# Antibody substitutions against acylphosphatase

The surface in question is a patch of strands and neighbouring loops on acylphosphatase from leotiomyceta, where aromatic and aliphatic side chains lie among charged ones. The binder is an antibody Fv.

Target sequence, possibly one domain of the protein: MAKRIAFEVYGLVQGVCFRDFTQRRANSYGITGWCRNTAQGSVQGEAQGEEEPLGKLMKDISSGPSHARVDGVDKTDIELKEGETKFQVVR

Starting design: VH: QVQLVQSGPEVKKPGTSMKISCKASGFTDSNFLIQWVRQARGQRLEWIGWIFMKRGRINYAQKFQERVTITRDMSTSTAYMELSSLRSEDTAVYYCAASFTFNGILAYWGQGTLVTVSS VL: DIQMTQSPSSLSASVGDRVTITCRASQSVNIFLNWYQQKPGRAPKLLIYAINNLQSGVPSRFSGSGSGTDFTLTISSLQPEDFATYYCQQYRHYPLTFGQGTKLEIK

Co-folded model of the target and the binder:
Amino acid sequence: MAKRIAFEVYGLVQGVCFRDFTQRRANSYGITGWCRNTAQGSVQGEAQGEEEPLGKLMKDISSGPSHARVDGVDKTDIELKEGETKFQVVR
Amino acid sequence: QVQLVQSGPEVKKPGTSMKISCKASGFTDSNFLIQWVRQARGQRLEWIGWIFMKRGRINYAQKFQERVTITRDMSTSTAYMELSSLRSEDTAVYYCAASFTFNGILAYWGQGTLVTVSS
Amino acid sequence: DIQMTQSPSSLSASVGDRVTITCRASQSVNIFLNWYQQKPGRAPKLLIYAINNLQSGVPSRFSGSGSGTDFTLTISSLQPEDFATYYCQQYRHYPLTFGQGTKLEIK
Repeated sequence: MAKRIAFEVYGLVQGVCFRDFTQRRANSYGITGWCRNTAQGSVQGEAQGEEEPLGKLMKDISSGPSHARVDGVDKTDIELKEGETKFQVVR
Repeated sequence: QVQLVQSGPEVKKPGTSMKISCKASGFTDSNFLIQWVRQARGQRLEWIGWIFMKRGRINYAQKFQERVTITRDMSTSTAYMELSSLRSEDTAVYYCAASFTFNGILAYWGQGTLVTVSS
Repeated sequence: DIQMTQSPSSLSASVGDRVTITCRASQSVNIFLNWYQQKPGRAPKLLIYAINNLQSGVPSRFSGSGSGTDFTLTISSLQPEDFATYYCQQYRHYPLTFGQGTKLEIK
């Protein structure tokens, strides 16, 4: 059964290819959604897919790419969205 | 204007505790950390730990983990740092510092609080 | 812990001189390196963050360079108000660590 989550990642997560890392992992798991950098220095986004693939994505996000330092991840269940076909980096 | 205002100086006896406040104003939301750093006379700055104001998550330097407690009160936008089992080598100026981003860039500093530990 | 070692520990220079201060990390800190200025009795003031980004309000005579383990703060033309102690600080790894400082005095 599909779920949708809102997430926000804190730490040294901008300027370290975090959004690209998230996009690649999400698309490889068949997860749709989006992520972006915030003005406060975090990465935020939404991810939708089956529970097991979402778990894999959230584990990947908690580790981050090699140059990142992840200090925390917030997530919240949100309502499903229709019509998404991919995970993309947005502005 | 972002501003950090700390509580006043303290004189403490060894074995007691001290607790310093740091009131933050001028931030647009709670997405920032208050970090604590101390400096003994003629010594380098030494990081103690931080608190994430939005969620209350904390991180302590291992050196202080057994003796330090960092808390916050969201209603007053104030962070607190308490150090227990004080020794003479804890005599230092204690600073709070913050930034707009969740990182280790200490762009905003309180005025410092001198804590003197003597018999 | 990442050791931050500054060189020199102190120096004397004249107004108008070009001054360089170096900072070496015991292991790579990538770009996560800041510089602070501290005058006696005052809190530190952020000068430069992430190697080479000048903090708002800091004069353009201050600049930073380096990467990985070796970093430099440069003052292109020293001014009387630049008397201070300068610290580097890494934020790649916990605990956050500072250099021992470089005291800059005018002749």

The strands contribute Y10, G11, L12, R69 and D71 through D74, and the loops add G15, V16, Q40 and S66 through A68. Unprefixed residues belong to the target. H: and L: mark the antibody's heavy and light chains, each numbered sequentially.

All structures and outcomes here come from computation, not from binding measurements. Each variant is built on and compared with the reference, the best design so far. The first reference is the starting design, which has no reliable modelled position on the target.

## H:N103->D + L:Y91->H

Q: Neither H:N103 in CDR-H3 nor L:Y91 in CDR-L3 has a known contact. What do aspartate and histidine do here?

A: The variant is expected to be a weaker binder. Its placement remains uncertain, so contacts offer no explanation.

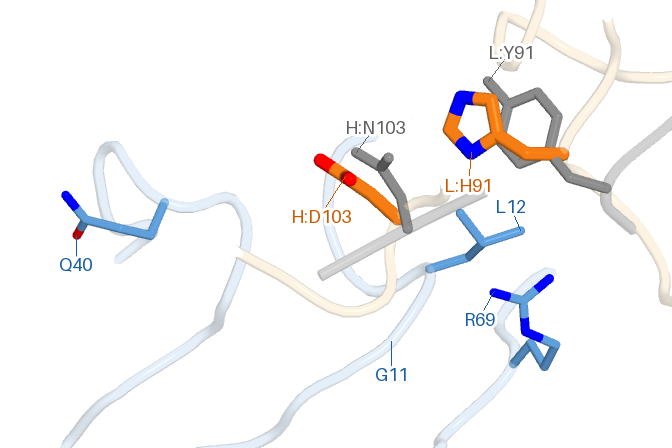
H:N103->D + L:Y91->H near target G11, L12, Q40 and R69, with old side chains gray, new ones orange and target residues blue. Throughout, dashed lines are the polar contacts of just the one model drawn; the discussion ignores those that don't recur across predictions.

## H:R55->L + L:Y91->N

Q: H:R55 in CDR-H2 and L:Y91 have no established partners. What follows from removing a charge and a ring?

A: A weaker binder is expected. The model again finds no dependable pose, leaving the cause open.

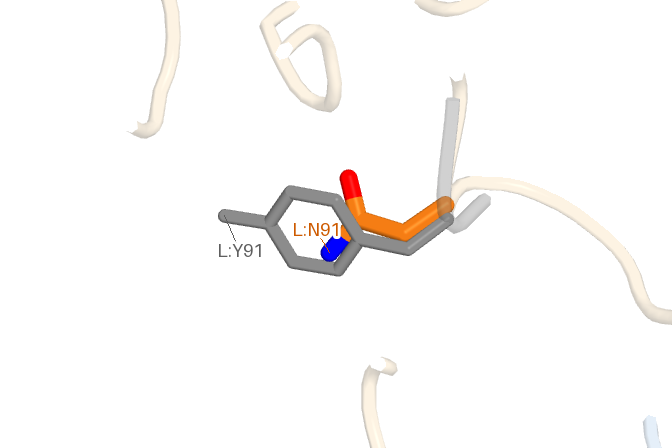
L:Y91->N in an overlay of the two designs, with no target residue close enough to draw.

## H:N103->D + L:R92->N

Q: H:N103 and L:R92, in CDR-L3, have no assignable contacts. How does shifting both loops toward negative charge fare?

A: This pair is expected to give a weaker binder, with no settled interface to show why.

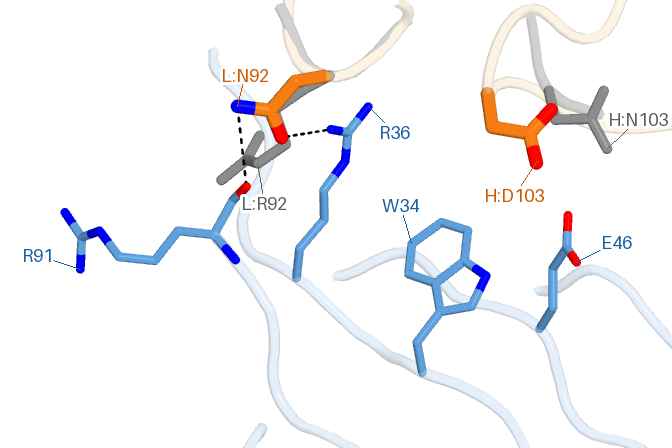
An overlay showing L:R92->N + H:N103->D with target W34, R36, E46 and R91.

## L:F32->Y + L:R92->S

Q: L:F32 in CDR-L1 and L:R92 lack defined partners. What if the ring gains a hydroxyl and the arginine becomes serine?

A: The expected result is a weaker binder. Docking stays uncertain, and the two effects cannot be separated.

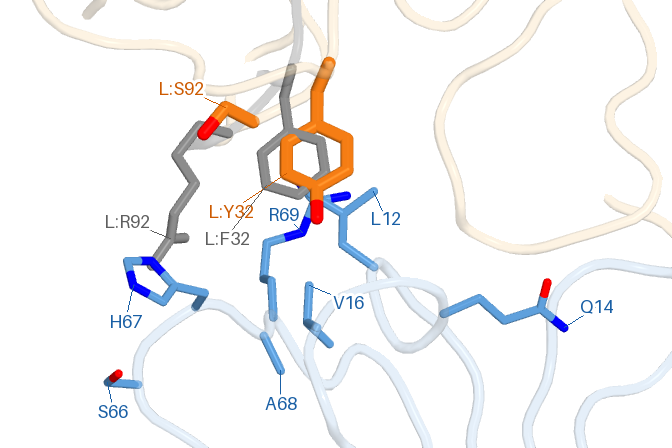
L:F32->Y + L:R92->S near target L12, V16 and S66 through R69.

## H:F100->L + H:N103->E

Q: H:F100 and H:N103 sit in CDR-H3, with no known contacts. How do leucine and glutamate compare?

A: They are expected to make a weaker binder. No trustworthy pose emerges to suggest a reason.

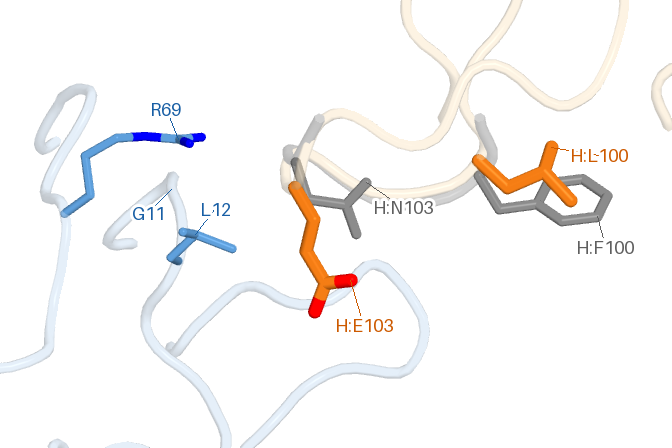
H:N103->E + H:F100->L near target G11, L12 and R69.

## H:F102->Y + L:Y94->I

Q: H:F102 in CDR-H3 and L:Y94 in CDR-L3 have no defined contacts. What comes of adding a hydroxyl to one and making the other aliphatic?

A: The antibody is expected to be a weaker binder, for reasons its uncertain placement cannot reveal. The starting design remains the reference.

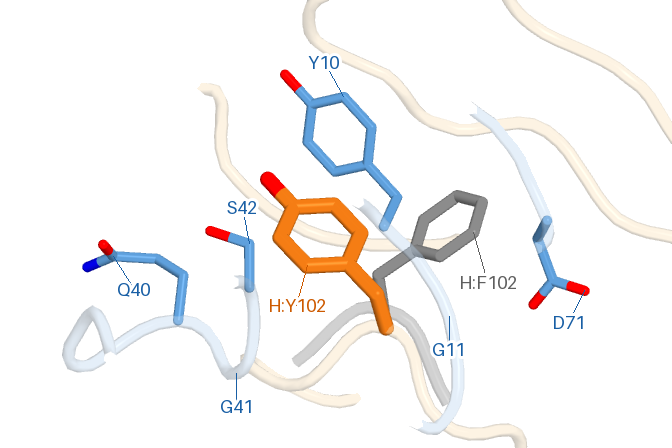
H:F102->Y near target Y10, G11, Q40 and D71.

## L:N30->Y + L:F32->Y

Q: L:N30 and L:F32 have no established partners. What does tyrosine at both CDR-L1 positions do?

A: This variant is expected to be a far stronger binder and becomes the reference. A defined pose appears: L:Y30 rests against target H67, while L:Y32 lies against L12 and hydrogen-bonds to the H67 backbone.

Tyrosine offers both a broad ring and a hydroxyl, which plausibly suits this mix of side-chain surface and accessible backbone. L:F32->Y brought no gain alongside L:R92->S, so its value may depend on its neighbours.

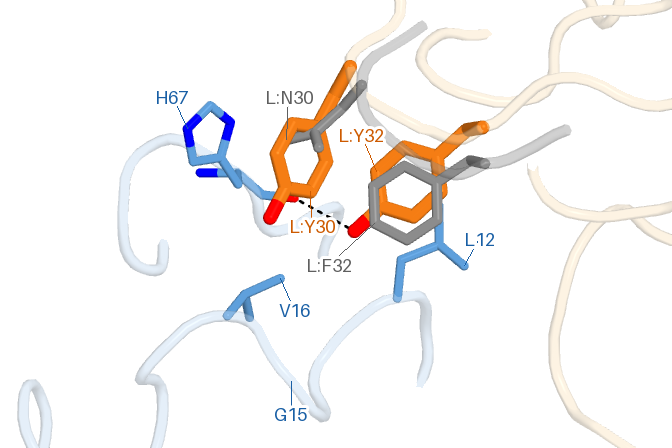
L:F32->Y + L:N30->Y near target L12, G15, V16 and H67.

## H:R55->K + H:R57->W

Q: In CDR-H2, H:R55 and H:R57 both form salt bridges with target D74, and H:R57 also lies against G72. What happens with lysine and tryptophan?

A: A stronger binder is expected, and both substitutions join the reference. H:K55 keeps a salt bridge to D74, while H:W57 spreads over Y10, G72 and D74. One positive charge may suffice for the aspartate, and glycine's lack of a side chain probably lets the broad indole approach the strand. Neither substitution is tested alone.

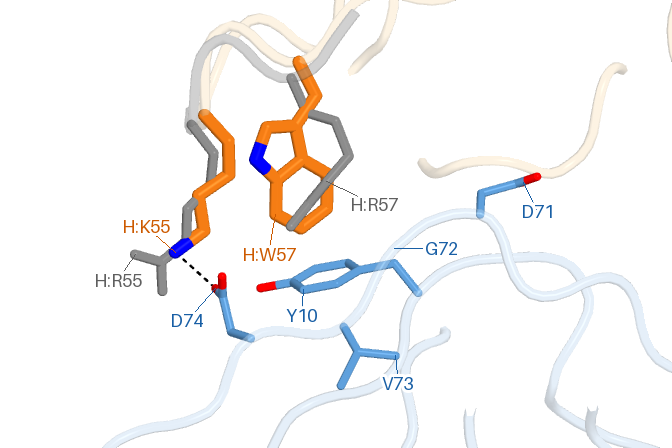
H:R57->W + H:R55->K near target Y10 and D71 through D74.

## H:N31->S + H:N103->S

Q: H:N31 in CDR-H1 only grazes target Q40, and H:N103 only grazes L12. What does serine at each do?

A: The variant is expected to be about as strong a binder as the reference, which stays. H:S31 brushes Q40, H:S103 brushes L12 and R69, and H:T101 loses its contact with Q40. Both substituted positions seem peripheral enough to accept a smaller polar residue.

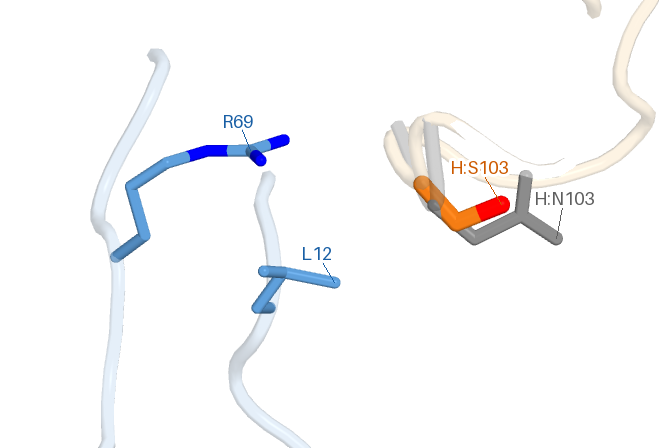
H:N103->S near target L12 and R69.

## H:L33->Y + H:N103->S

Q: H:L33 in CDR-H1 makes no consistent target contact, and H:N103 just reaches L12. How do tyrosine and serine fare?

A: Here a far weaker binder is expected, and the pose becomes unreliable. Since H:S103 was tolerated in the previous variant, H:Y33 is the likelier cause. Its larger ring may crowd neighbouring loops, though no contact shows this.

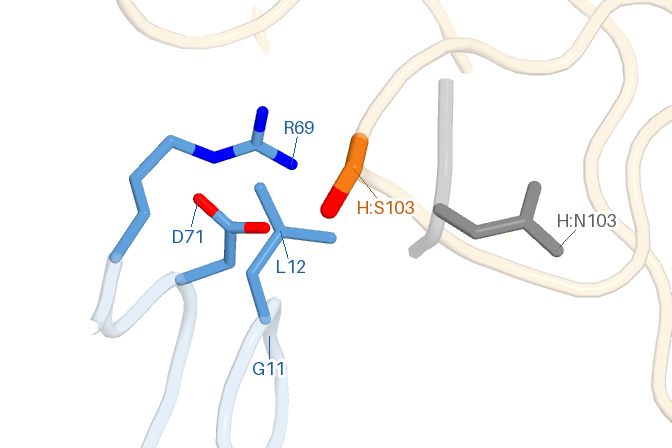
An overlay showing H:N103->S with target G11, L12, R69 and D71.

## L:Y30->S + L:R92->I

Q: L:Y30 rests on target H67, and L:R92 hydrogen-bonds to the backbone of S66 and A68. What do serine and isoleucine change?

A: They are expected to yield a weaker binder. L:S30 has no lasting contact, L:I92 only skims L12 and R69, and L:Y32 loses its hydrogen bond to H67. New packing of H:K55 on D74 and H:W57 on V73 apparently does not compensate. The likely cost is a looser hold on the S66 to A68 loop, as isoleucine's side chain cannot donate hydrogen bonds.

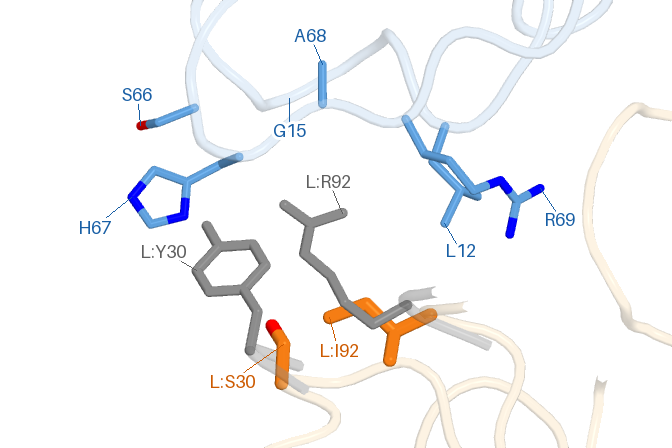
L:R92->I + L:Y30->S near target L12, G15 and S66 through R69.

## L:Y91->R + L:Y94->F

Q: L:Y91 lies against target L12 and hydrogen-bonds to R69 through its own backbone. L:Y94 both packs against and hydrogen-bonds to R69 and D71. What follows from arginine and phenylalanine?

A: The variant is expected to be a far weaker binder, with no dependable pose. Arginine would bring positive charge near greasy L12 and positive R69, while phenylalanine lacks tyrosine's hydrogen-bonding hydroxyl. Either could be responsible.

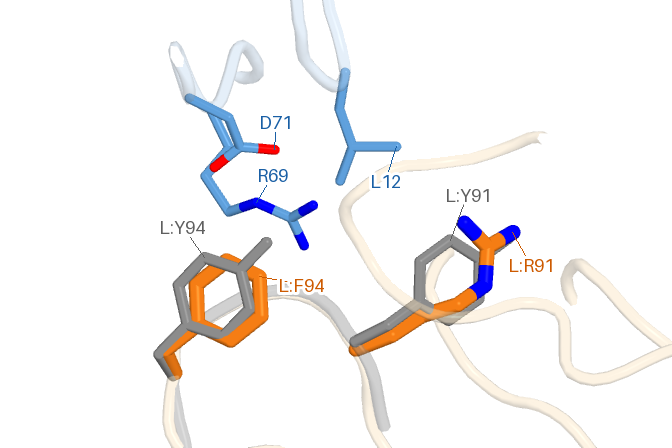
An overlay showing L:Y94->F + L:Y91->R with target L12, R69 and D71.

## L:Y30->S + L:Y32->F

Q: L:Y30 contacts target H67, while L:Y32 contacts L12 and bonds to the H67 backbone. What if they become serine and phenylalanine?

A: A weaker binder is the expected outcome. L:F32 still lies against L12 but makes no hydrogen bond, and L:S30 has no persistent partner. Losing the hold on H67 probably explains the decline, though each substitution's share is unknown.

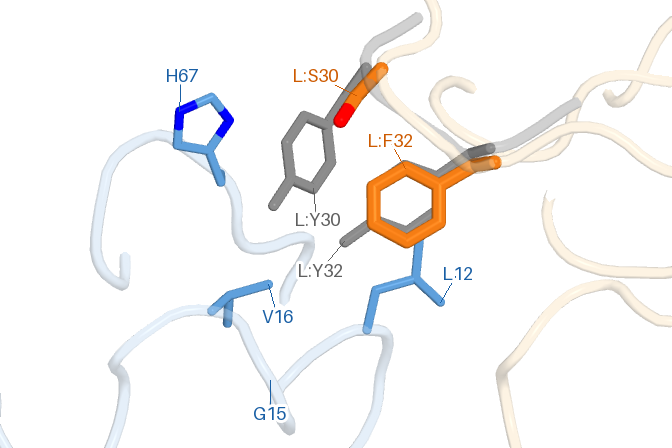
L:Y32->F + L:Y30->S near target L12, G15, V16 and H67.

## L:Y30->W + L:Y91->R

Q: L:Y30 meets target H67, and L:Y91 meets L12 and R69. How does a larger ring combine with a positive charge?

A: The combination is expected to be a far weaker binder and cannot be placed reliably. Both variants carrying L:R91 lose their pose, which casts suspicion on the arginine. Whether tryptophan fits at L:30 remains open.

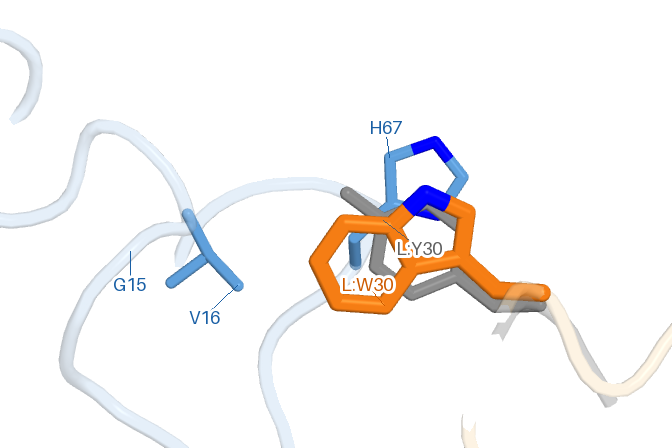
An overlay showing L:Y30->W with target G15, V16 and H67.

## H:F102->L + L:Y32->S

Q: H:F102 covers target Y10, G11 and D71, and its backbone hydrogen-bonds to R69. L:Y32 engages L12 and H67. What do smaller side chains do?

A: This design is expected to be a far weaker binder, and its placement turns uncertain. Leucine may cover the strand less well than a flat ring, and serine is probably too short to replace the tyrosine. Their separate effects are unknown.

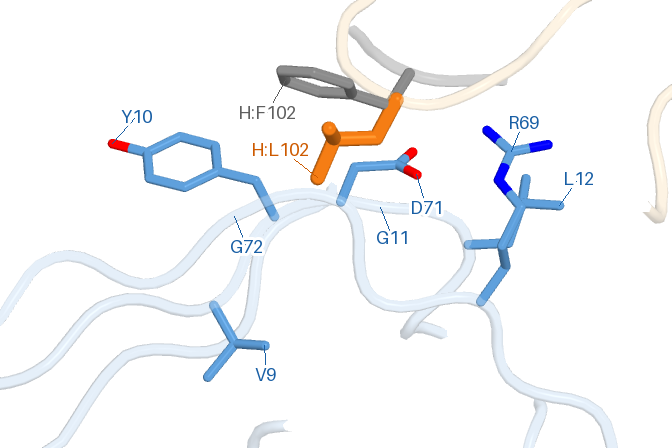
An overlay showing H:F102->L with target Y10, G11, L12, R69 and D71.

## H:N31->S + L:Y32->L

Q: H:N31 lightly touches target Q40, while L:Y32 lies against L12 and bonds to the H67 backbone. How do serine and leucine compare?

A: With these, a weaker binder is expected. H:S31 has no stable contact, L:L32 merely brushes L12, and H:W57 gains contact with V73. H:S31 was tolerated earlier, so losing the tyrosine's ring and hydroxyl is the likelier cause.

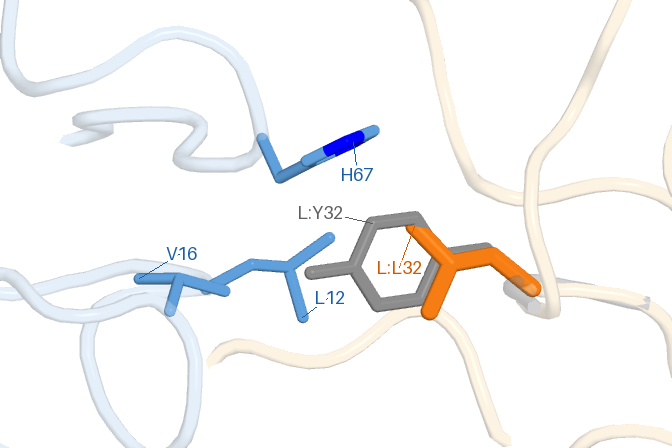
L:Y32->L near target L12, V16 and H67.

## The resulting design

The best design carries L:N30->Y + L:F32->Y + H:R55->K + H:R57->W. It is expected to be a far stronger binder than the start, although its modelled interface is only moderately certain.

Final design: VH: QVQLVQSGPEVKKPGTSMKISCKASGFTDSNFLIQWVRQARGQRLEWIGWIFMKKGWINYAQKFQERVTITRDMSTSTAYMELSSLRSEDTAVYYCAASFTFNGILAYWGQGTLVTVSS VL: DIQMTQSPSSLSASVGDRVTITCRASQSVYIYLNWYQQKPGRAPKLLIYAINNLQSGVPSRFSGSGSGTDFTLTISSLQPEDFATYYCQQYRHYPLTFGQGTKLEIK

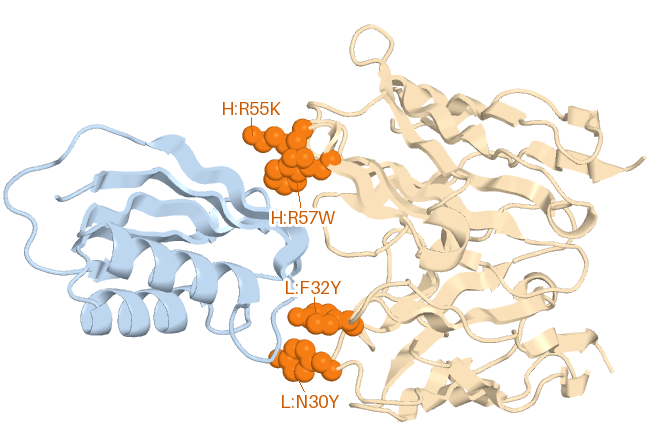
The whole final complex, with the target pale blue, the binder pale orange and side chains that differ from the start as orange spheres.

## What this target wants

The predictions favor aromatic cover with well-placed hydrogen bonds. Around target L12 and the S66 to A68 loop, they favor tyrosines at L:30, L:32 and L:91, with arginine at L:92 to reach the backbone. Tyrosine at L:94 engages R69 and D71.

Along the strands, they favor phenylalanine at H:102 over Y10 and G11, tryptophan at H:57 over Y10 and G72, and a positive residue at H:55 for D74. H:F52 against Y10 and H:T101 against Q40 complete the modelled interface, though neither is varied. H:31 and H:103 appear to tolerate serine.

The predictions disfavor shrinking the contacting rings, removing the tyrosine hydroxyls at L:32 and L:94, and placing arginine at L:91, isoleucine at L:92 or tyrosine at H:33. Because every variant pairs two substitutions, these preferences for single positions remain inferences.